Student: What is the target, and where does the binder sit on it?

Tutor: It is a mobilization protein, possibly just one domain of it. The site is helical, with a hydrophobic patch among charged side chains, mostly arginine and lysine. All structures and binding outcomes here are computed predictions, not laboratory measurements.

Student: The target sequence is: MAKLSIEARIAQLEARKQALKARLGKQERAIDTRRKVLLGAMLLDTIERARAGQGRPEDRDVAVMLEGWVTRELPGFLKRTIDRTLFADFITSEEGSHTETEQ

The starting design, a 92-residue minibinder, is: SEEEAMLDHIEATQIPLWLAEPPYARRAGEAPANARKAREVEELVDRAERLKNSLWDALLDTDDPAERRRAVRDARRELGRIERELDAILAS

Predicted starting complex, target first:
């Protein structure tokens, strides 16, 4: 007869399986978060350096296009007011939506 | 659980580490404002990732509550050191 019941051994294996699944899930979310953080840092660094007159000329040209695109698209991408507040320097709530304020 | 909370805390700390790189450190050919600071932050990023993996490995290796509590305590201490070192870098 086994030193532990078969039921106890099964419970141990299930617990280990669930722990490994939890680790995999956290790894997937962490990878996704890191990718988003790095892309965001690259985007903002490119724009900020161009605003400061820094970087290679071709990078500054790209930054102008990127900044224009972000300014146009971000208001529609961000649904919640708290998120829009985080990006107030990119969003001018009055200039981008004149249809509501044309009087 | 305490173990999950510690893993979550390490992951939460990774984000400010990833963001701490000075803007100029991303461009080859342009001197960063402080190349030493950038290198030091990169080392902290590596330490935090190793800490996370080490804690996962320790928790998977044992079911003994005393050993698991010790692993969490050691990880909390090391994360505290990482956080203090980041604060010192950013203040300098």
């Amino acid at each position: 007869m086994a030193k532990l019941s078969i039921e106890a051994r099964i419970a141990q294996l299930e617990a280990r399986k669930q722990a490994l699944k939890a680790r995999l899930g956290k790894q997937e979310r962490a990878i996704d978060t890191r990718r988003k953080v790095l892309l965001g840092a690259m985007l903002l660094d490119t724009i900020e350096r161009a605003r400061a007159g820094q970087g290679r000329p071709e990078d500054r040209d790209v930054a102008v296009m990127l900044e224009g695109w972000v300014t146009r698209e971000l208001p529609g991408f961000l649904k919640r007011t708290i998120d829009r507040t985080l990006f107030a320097d990119f969003i001018t709530s009055e200039e981008g939506s004149h249809t509501e304020t044309e009087q | 659980s305490e173990e999950e909370a510690m893993l979550d805390h390490i992951e939460a700390t990774q984000i400010p580490l990833w963001l701490a790189e000075p803007p100029y450190a991303r461009r080859a050919g342009e001197a960063p404002a402080n190349a030493r600071k950038a290198r030091e932050v990169e080392e902290l990023v590596d330490r935090a990732e190793r800490l996370k993996n080490s804690l996962w490995d320790a928790l998977l290796d044992t079911d003994d509550p005393a050993e698991r509590r010790r692993a969490v305590r050691d990880a909390r201490r090391e994360l505290g050191r990482i956080e203090r070192e980041l604060d010192a870098i950013l203040a300098s």

How do they meet?

Tutor: On the binder's first helix, I15, W18 and L19 cover target T33, R34 and V37, while D8 pairs with target K26. On its second, W56 lies against target A22, R23 and K26, D57 pairs with R23, and L60 rests on target A19 and L20. Each trial makes substitutions in the parent, the best binder so far, and is compared with it.

Student: What happens with R26M/D61E?

Tutor: It ranks far lower, with no reliable binding pose. In the parent, binder R26 only grazes target D45, and binder D61 grazes target R16. Losing a positive charge near an aspartate may hurt, but the two substitutions cannot be separated.

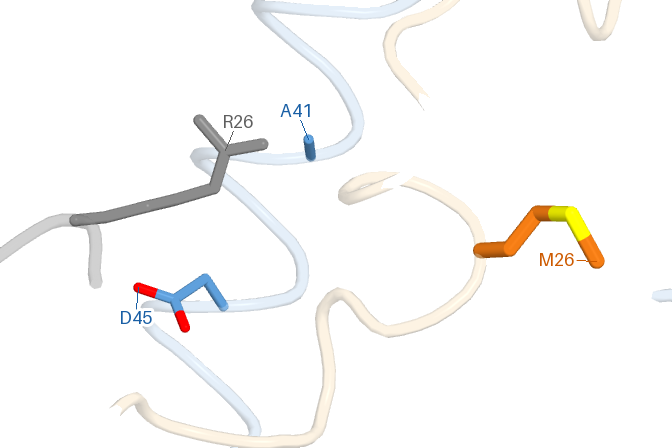
R26M near target A41 and D45, overlaid on the parent's pose, with the old side chain gray, the new one orange and target residues blue. In every panel, a dashed line is a polar contact in that particular model; a bond that most other predictions lack is treated as absent in the text.

Student: And R26L/R27E?

Tutor: This also ranks far lower and cannot be placed with confidence. Glutamate could relieve the repulsion between binder R27 and target R49, but the pair removes both arginines near target D45, which may cost more.

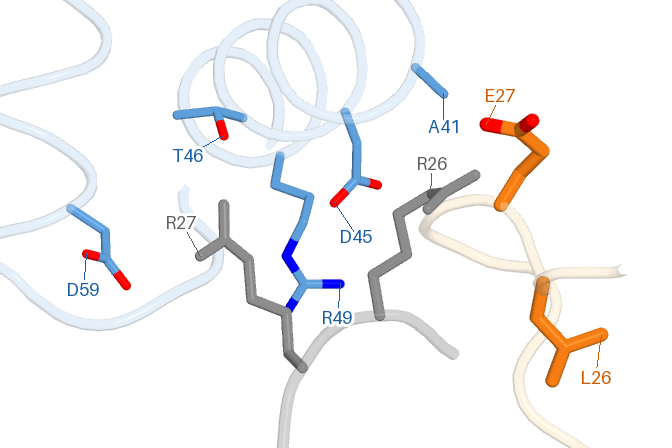
R26L/R27E overlaid on the parent's pose, with target A41, D45, T46, R49 and D59.

Student: How does W18Y/P23E fare?

Tutor: It ranks lower, and its pose is uncertain. Binder W18 lies across target T33, R34 and V37, while binder P23 has no lasting contact. Tyrosine's smaller ring may cover that surface less well, though the added negative charge could also be responsible.

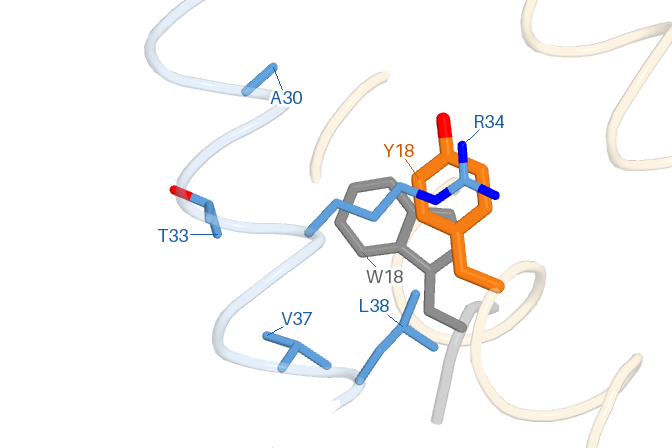
W18Y beside target A30, T33, R34, V37 and L38.

Student: What about E11N/K52L?

Tutor: The ranking is far lower, again without a dependable pose. Binder E11 only brushes target K26, and binder K52 brushes target A30. Such faint contacts do not explain the drop.

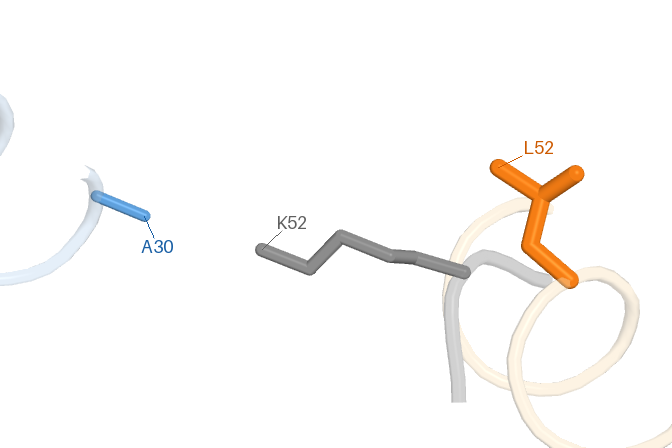
K52L near target A30, overlaid on the parent's pose.

Student: What does P23Y do alone?

Tutor: It ranks far higher and becomes the parent. Unlike the proline, binder Y23 reaches target D45, though only just. Binder R26 gains a hydrogen bond to target T46 while nearing the like-charged R49, and binder W18 loses target V37. The tyrosine touches so little that the benefit may be indirect: replacing a rigid proline could let this stretch settle differently.

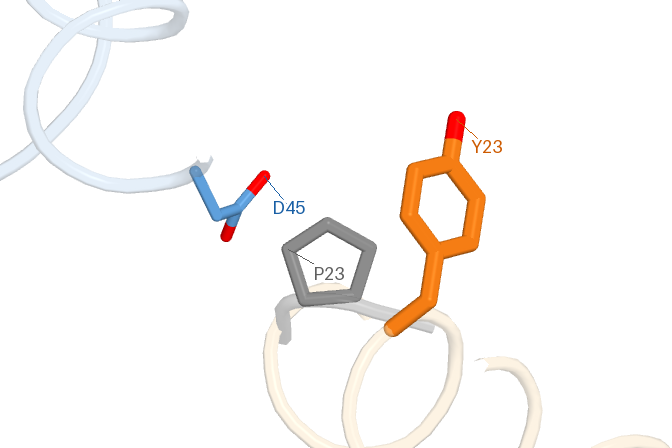
P23Y near target D45, with the old binder overlaid on the new pose.

Student: What comes of N53Y?

Tutor: It ranks lower. Binder N53 skims target R23, whereas the tyrosine hydrogen-bonds to target Q27. Meanwhile binder L60 trades its backbone hydrogen bond to target R16 for packing there, and leaves target A19. The bulky ring may gain its bond by disturbing the fit further along the helix.

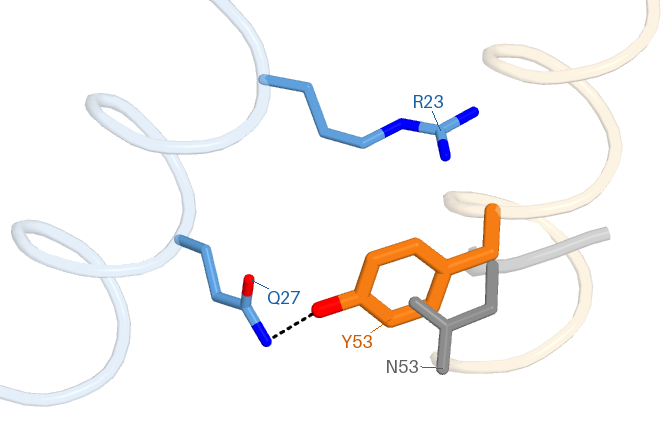
N53Y with target R23 and Q27.

Student: And P22F/L60I?

Tutor: The pair ranks higher and is carried forward. Binder P22 hardly reaches target L38, but F22 spreads over target A41, M42 and D45, a largely nonpolar surface suited to an aromatic ring. Binder I60 keeps leucine's contacts with target A19 and L20, and packs against R16 in place of the backbone hydrogen bond. Binder W18 also picks up target T33. The ring is a plausible source of the gain, but it is not tested alone.

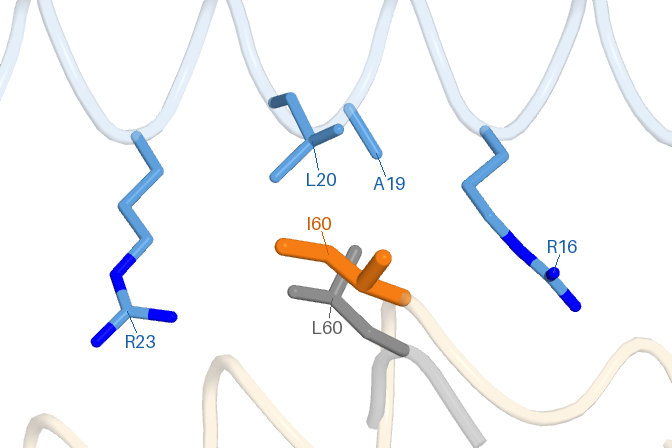
L60I among target R16, A19, L20 and R23.

Student: How does L19A/I60L compare?

Tutor: It ranks about level, so the parent stays. Shortening binder L19 gives up target V37, and leucine at 60 holds target A19 and L20 but not R16. Binder I15 gains contact with target T33, perhaps compensating.

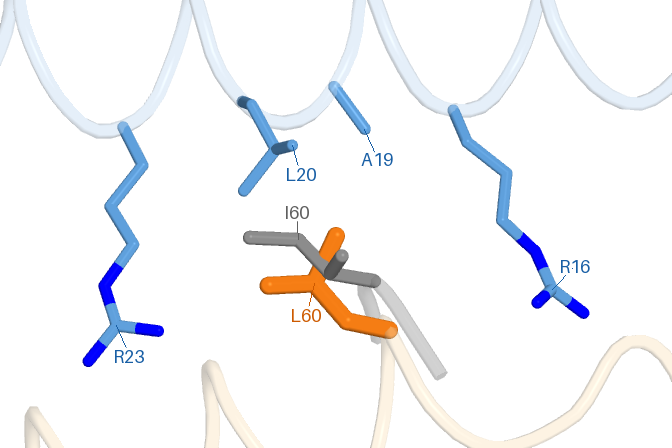
I60L with target R16, A19, L20 and R23.

Student: What about I60L/L90V?

Tutor: Again the ranking is essentially unchanged, and the parent stays. Binder L60 regains the backbone hydrogen bond to target R16 and still covers A19 and L20. Position 90, on the third helix, makes no sustained contact either way. Leucine and isoleucine seem interchangeable at 60, which points toward F22 for the earlier gain.

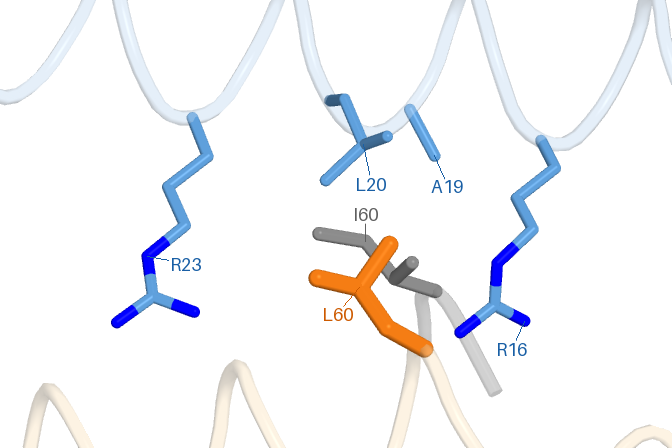
I60L next to target R16, A19, L20 and R23.

Student: What happens with E21Q/F22R?

Tutor: It ranks far lower, and no trustworthy pose emerges. Binder E21 only skims target R34, while F22 covers target A41, M42 and D45. Arginine might pair with that aspartate, but probably suits the alanine and methionine poorly. The lost charge at 21 may contribute too.

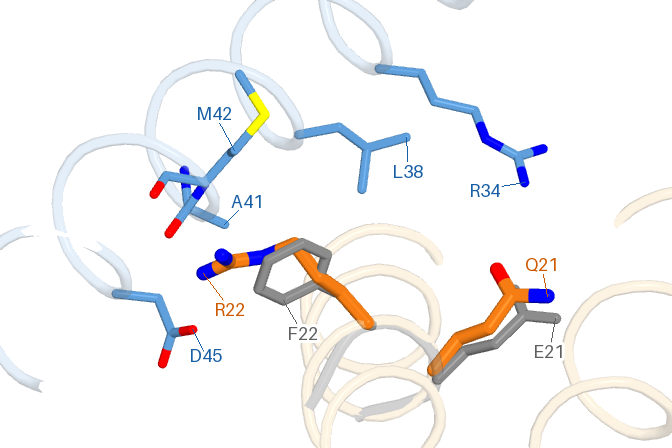
E21Q/F22R overlaid on the parent's pose, with target R34, L38, A41, M42 and D45.

Student: And E30D/V45D?

Tutor: This ranks higher and is the new parent. Binder V45 scarcely meets target R34, but aspartate there forms a salt bridge with it. Shortening binder E30, meanwhile, loses a salt bridge to target R49. The new pairing may be worth more than the old, though neither substitution is isolated. Both chains now have a D45, and they are separate residues.

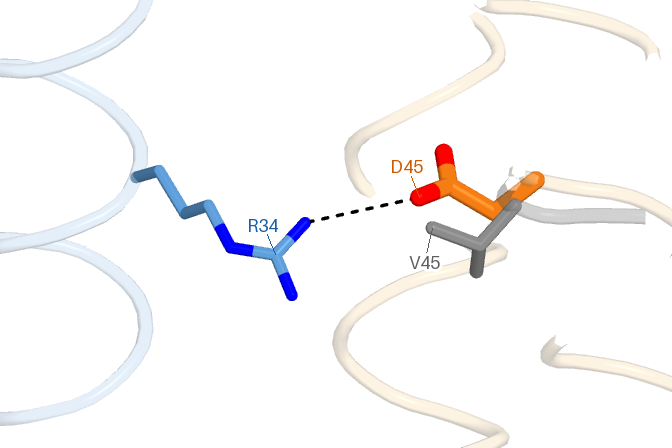
V45D beside target R34.

Student: Where does L19S/F22Y land?

Tutor: Lower than the parent. Binder S19 loses target V37, while Y22 covers target A41, M42 and D45 just as phenylalanine does. Binder I15 gains target T33 and W18 gains V37, without rescuing it. Since alanine at 19 appears tolerated, the lost contact seems an insufficient reason. A hydroxyl at either position may be unwelcome beside nonpolar surface.

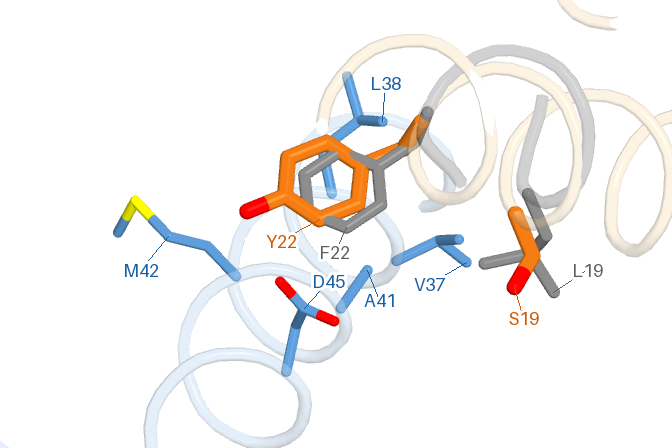
L19S/F22Y with target V37, L38, A41, M42 and D45.

Student: What does E11V do?

Tutor: It ranks about the same and is not kept. In this parent, binder E11 forms a salt bridge with target K26. Valine rests on target A30 instead, and binder I15 gains target T33. The added packing may offset the lost charge pair.

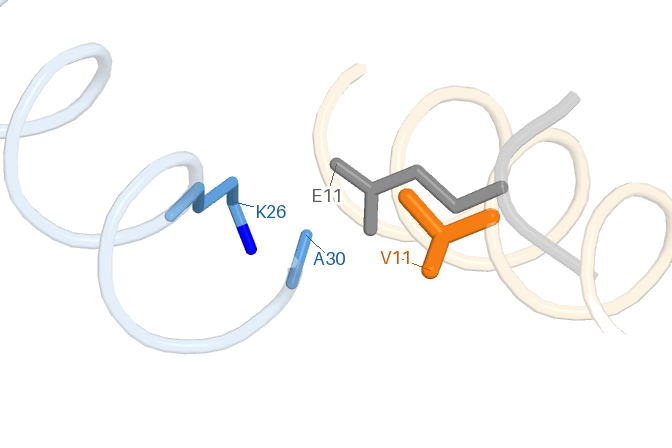
E11V near target K26 and A30.

Student: And D45Q in the binder?

Tutor: That ranks lower. The salt bridge to target R34 becomes a hydrogen bond, and although binder Y23 now packs against target D45, the loss is not made up. This single substitution suggests that target R34 prefers a charged partner, although glutamine's extra length could also matter.

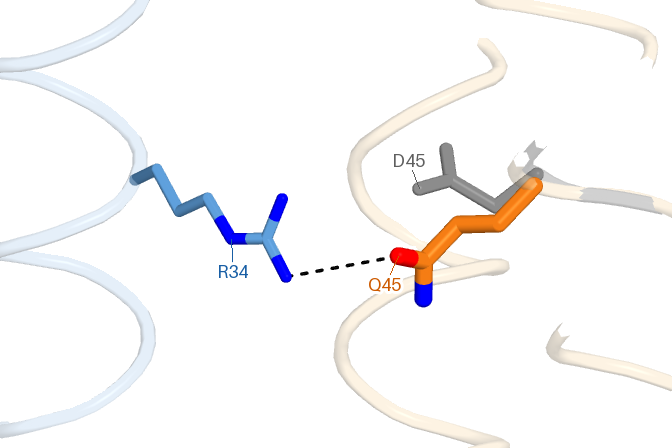
Binder D45Q beside target R34.

Student: How does R26H/W56F fare?

Tutor: It ranks far lower. In the parent, binder R26 forms a salt bridge with target D45 and a hydrogen bond with T46. Histidine, shorter and mostly neutral, only brushes target D45 and R49. At 56, phenylalanine keeps target R23 but moves from A22 and K26 to A19 and L20. Either the lost polar bonds or the smaller, shifted ring could be responsible.

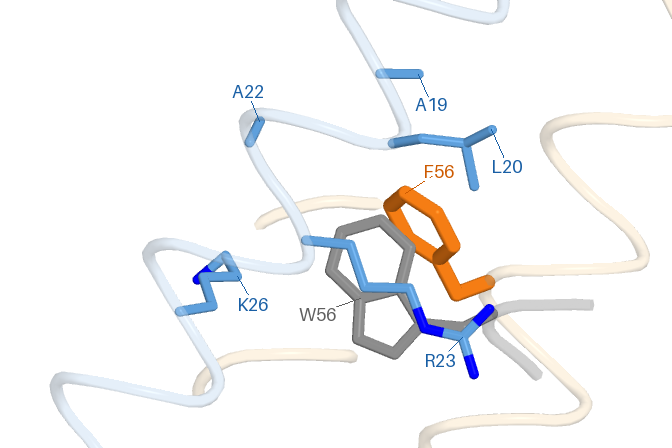
W56F among target A19, L20, A22, R23 and K26.

Student: What about W18K/D61L?

Tutor: The variant ranks far lower and has no convincing pose. Binder W18 lies on target T33 and R34, so lysine removes a broad ring and puts positive charge near an arginine. That seems the likelier cause, as binder D61 only grazes target R16, but its lost charge cannot be ruled out.

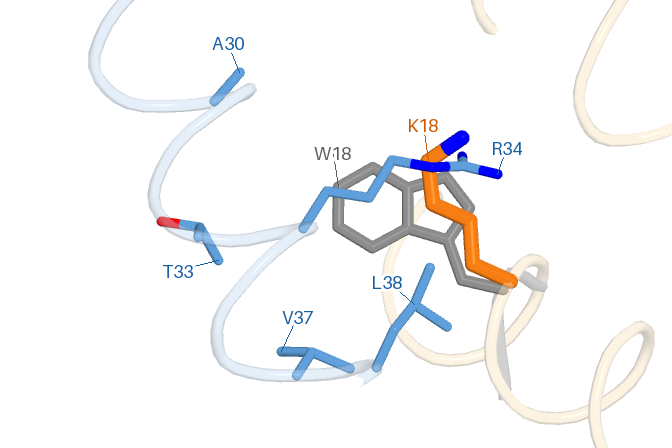
W18K overlaid on the parent's pose, with target A30, T33, R34, V37 and L38.

Student: What comes of D45Y in the binder?

Tutor: It ranks far lower, with its placement uncertain. Tyrosine cannot make aspartate's salt bridge with target R34. Glutamine also lacks the charge yet costs less, so the ring's bulk may be an additional problem.

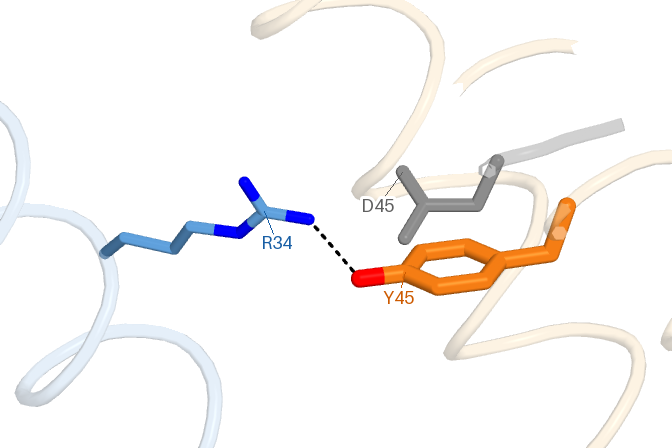
Binder D45Y near target R34.

Student: And R26Q/D45N?

Tutor: It ranks lower. Binder Q26 gives up arginine's bonds to target D45 and T46, making a backbone hydrogen bond with target R49 instead. Binder N45 holds no lasting contact, although it is almost the same size as aspartate. That fits charge being important opposite target R34, but both salt bridges go together, so their shares are unknown.

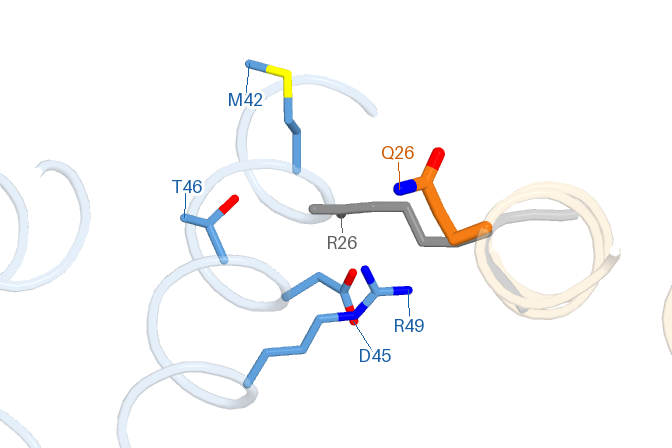
R26Q with target M42, D45, T46 and R49.

Student: Which design is best overall?

Tutor: The one carrying P22F/P23Y/E30D/V45D/L60I. It ranks far higher than the start, and its interface is predicted with confidence.

Its sequence is: SEEEAMLDHIEATQIPLWLAEFYYARRAGDAPANARKAREVEELDDRAERLKNSLWDALIDTDDPAERRRAVRDARRELGRIERELDAILAS

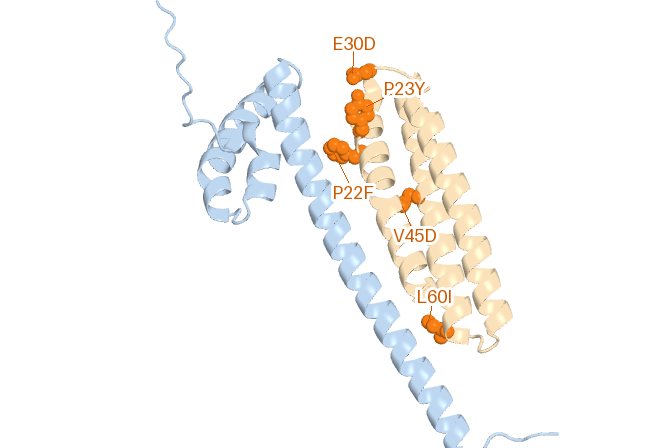
The whole final complex, with the target pale blue, the binder pale orange and side chains that differ from the start as orange spheres.

Student: So what does this target want from a binder?

Tutor: The predictions favor a hydrophobic core with matched charges around it. On the first helix, that means binder W18 over target T33 and R34, F22 over target A41, M42 and D45, and I15 and L19 on target V37. Tyrosine in place of proline at binder 23 is the clearest single gain, despite little direct contact. On the second helix, binder W56 covers target A22, R23 and K26, and either leucine or isoleucine at 60 serves against target L20.

Among the charges, the best evidence is for aspartate at binder 45 facing target R34. Arginine at binder 26, facing target D45 and T46, also looks valuable, since every variant replacing it ranks lower, though always with another substitution. Binder R27 pairs with target D45, D8 and E11 with target K26, and D57 with target R23, which binder N53 also hydrogen-bonds. D8 and D57 are never varied, while 11 accepts valine and 19 appears to accept alanine.

The predictions weigh against glutamine or tyrosine at binder 45 and tyrosine at 53. Less certainly, because the evidence comes from paired substitutions, they advise against shrinking either interface tryptophan, removing the charge at binder 26, or putting positive side chains at binder 18 or 22.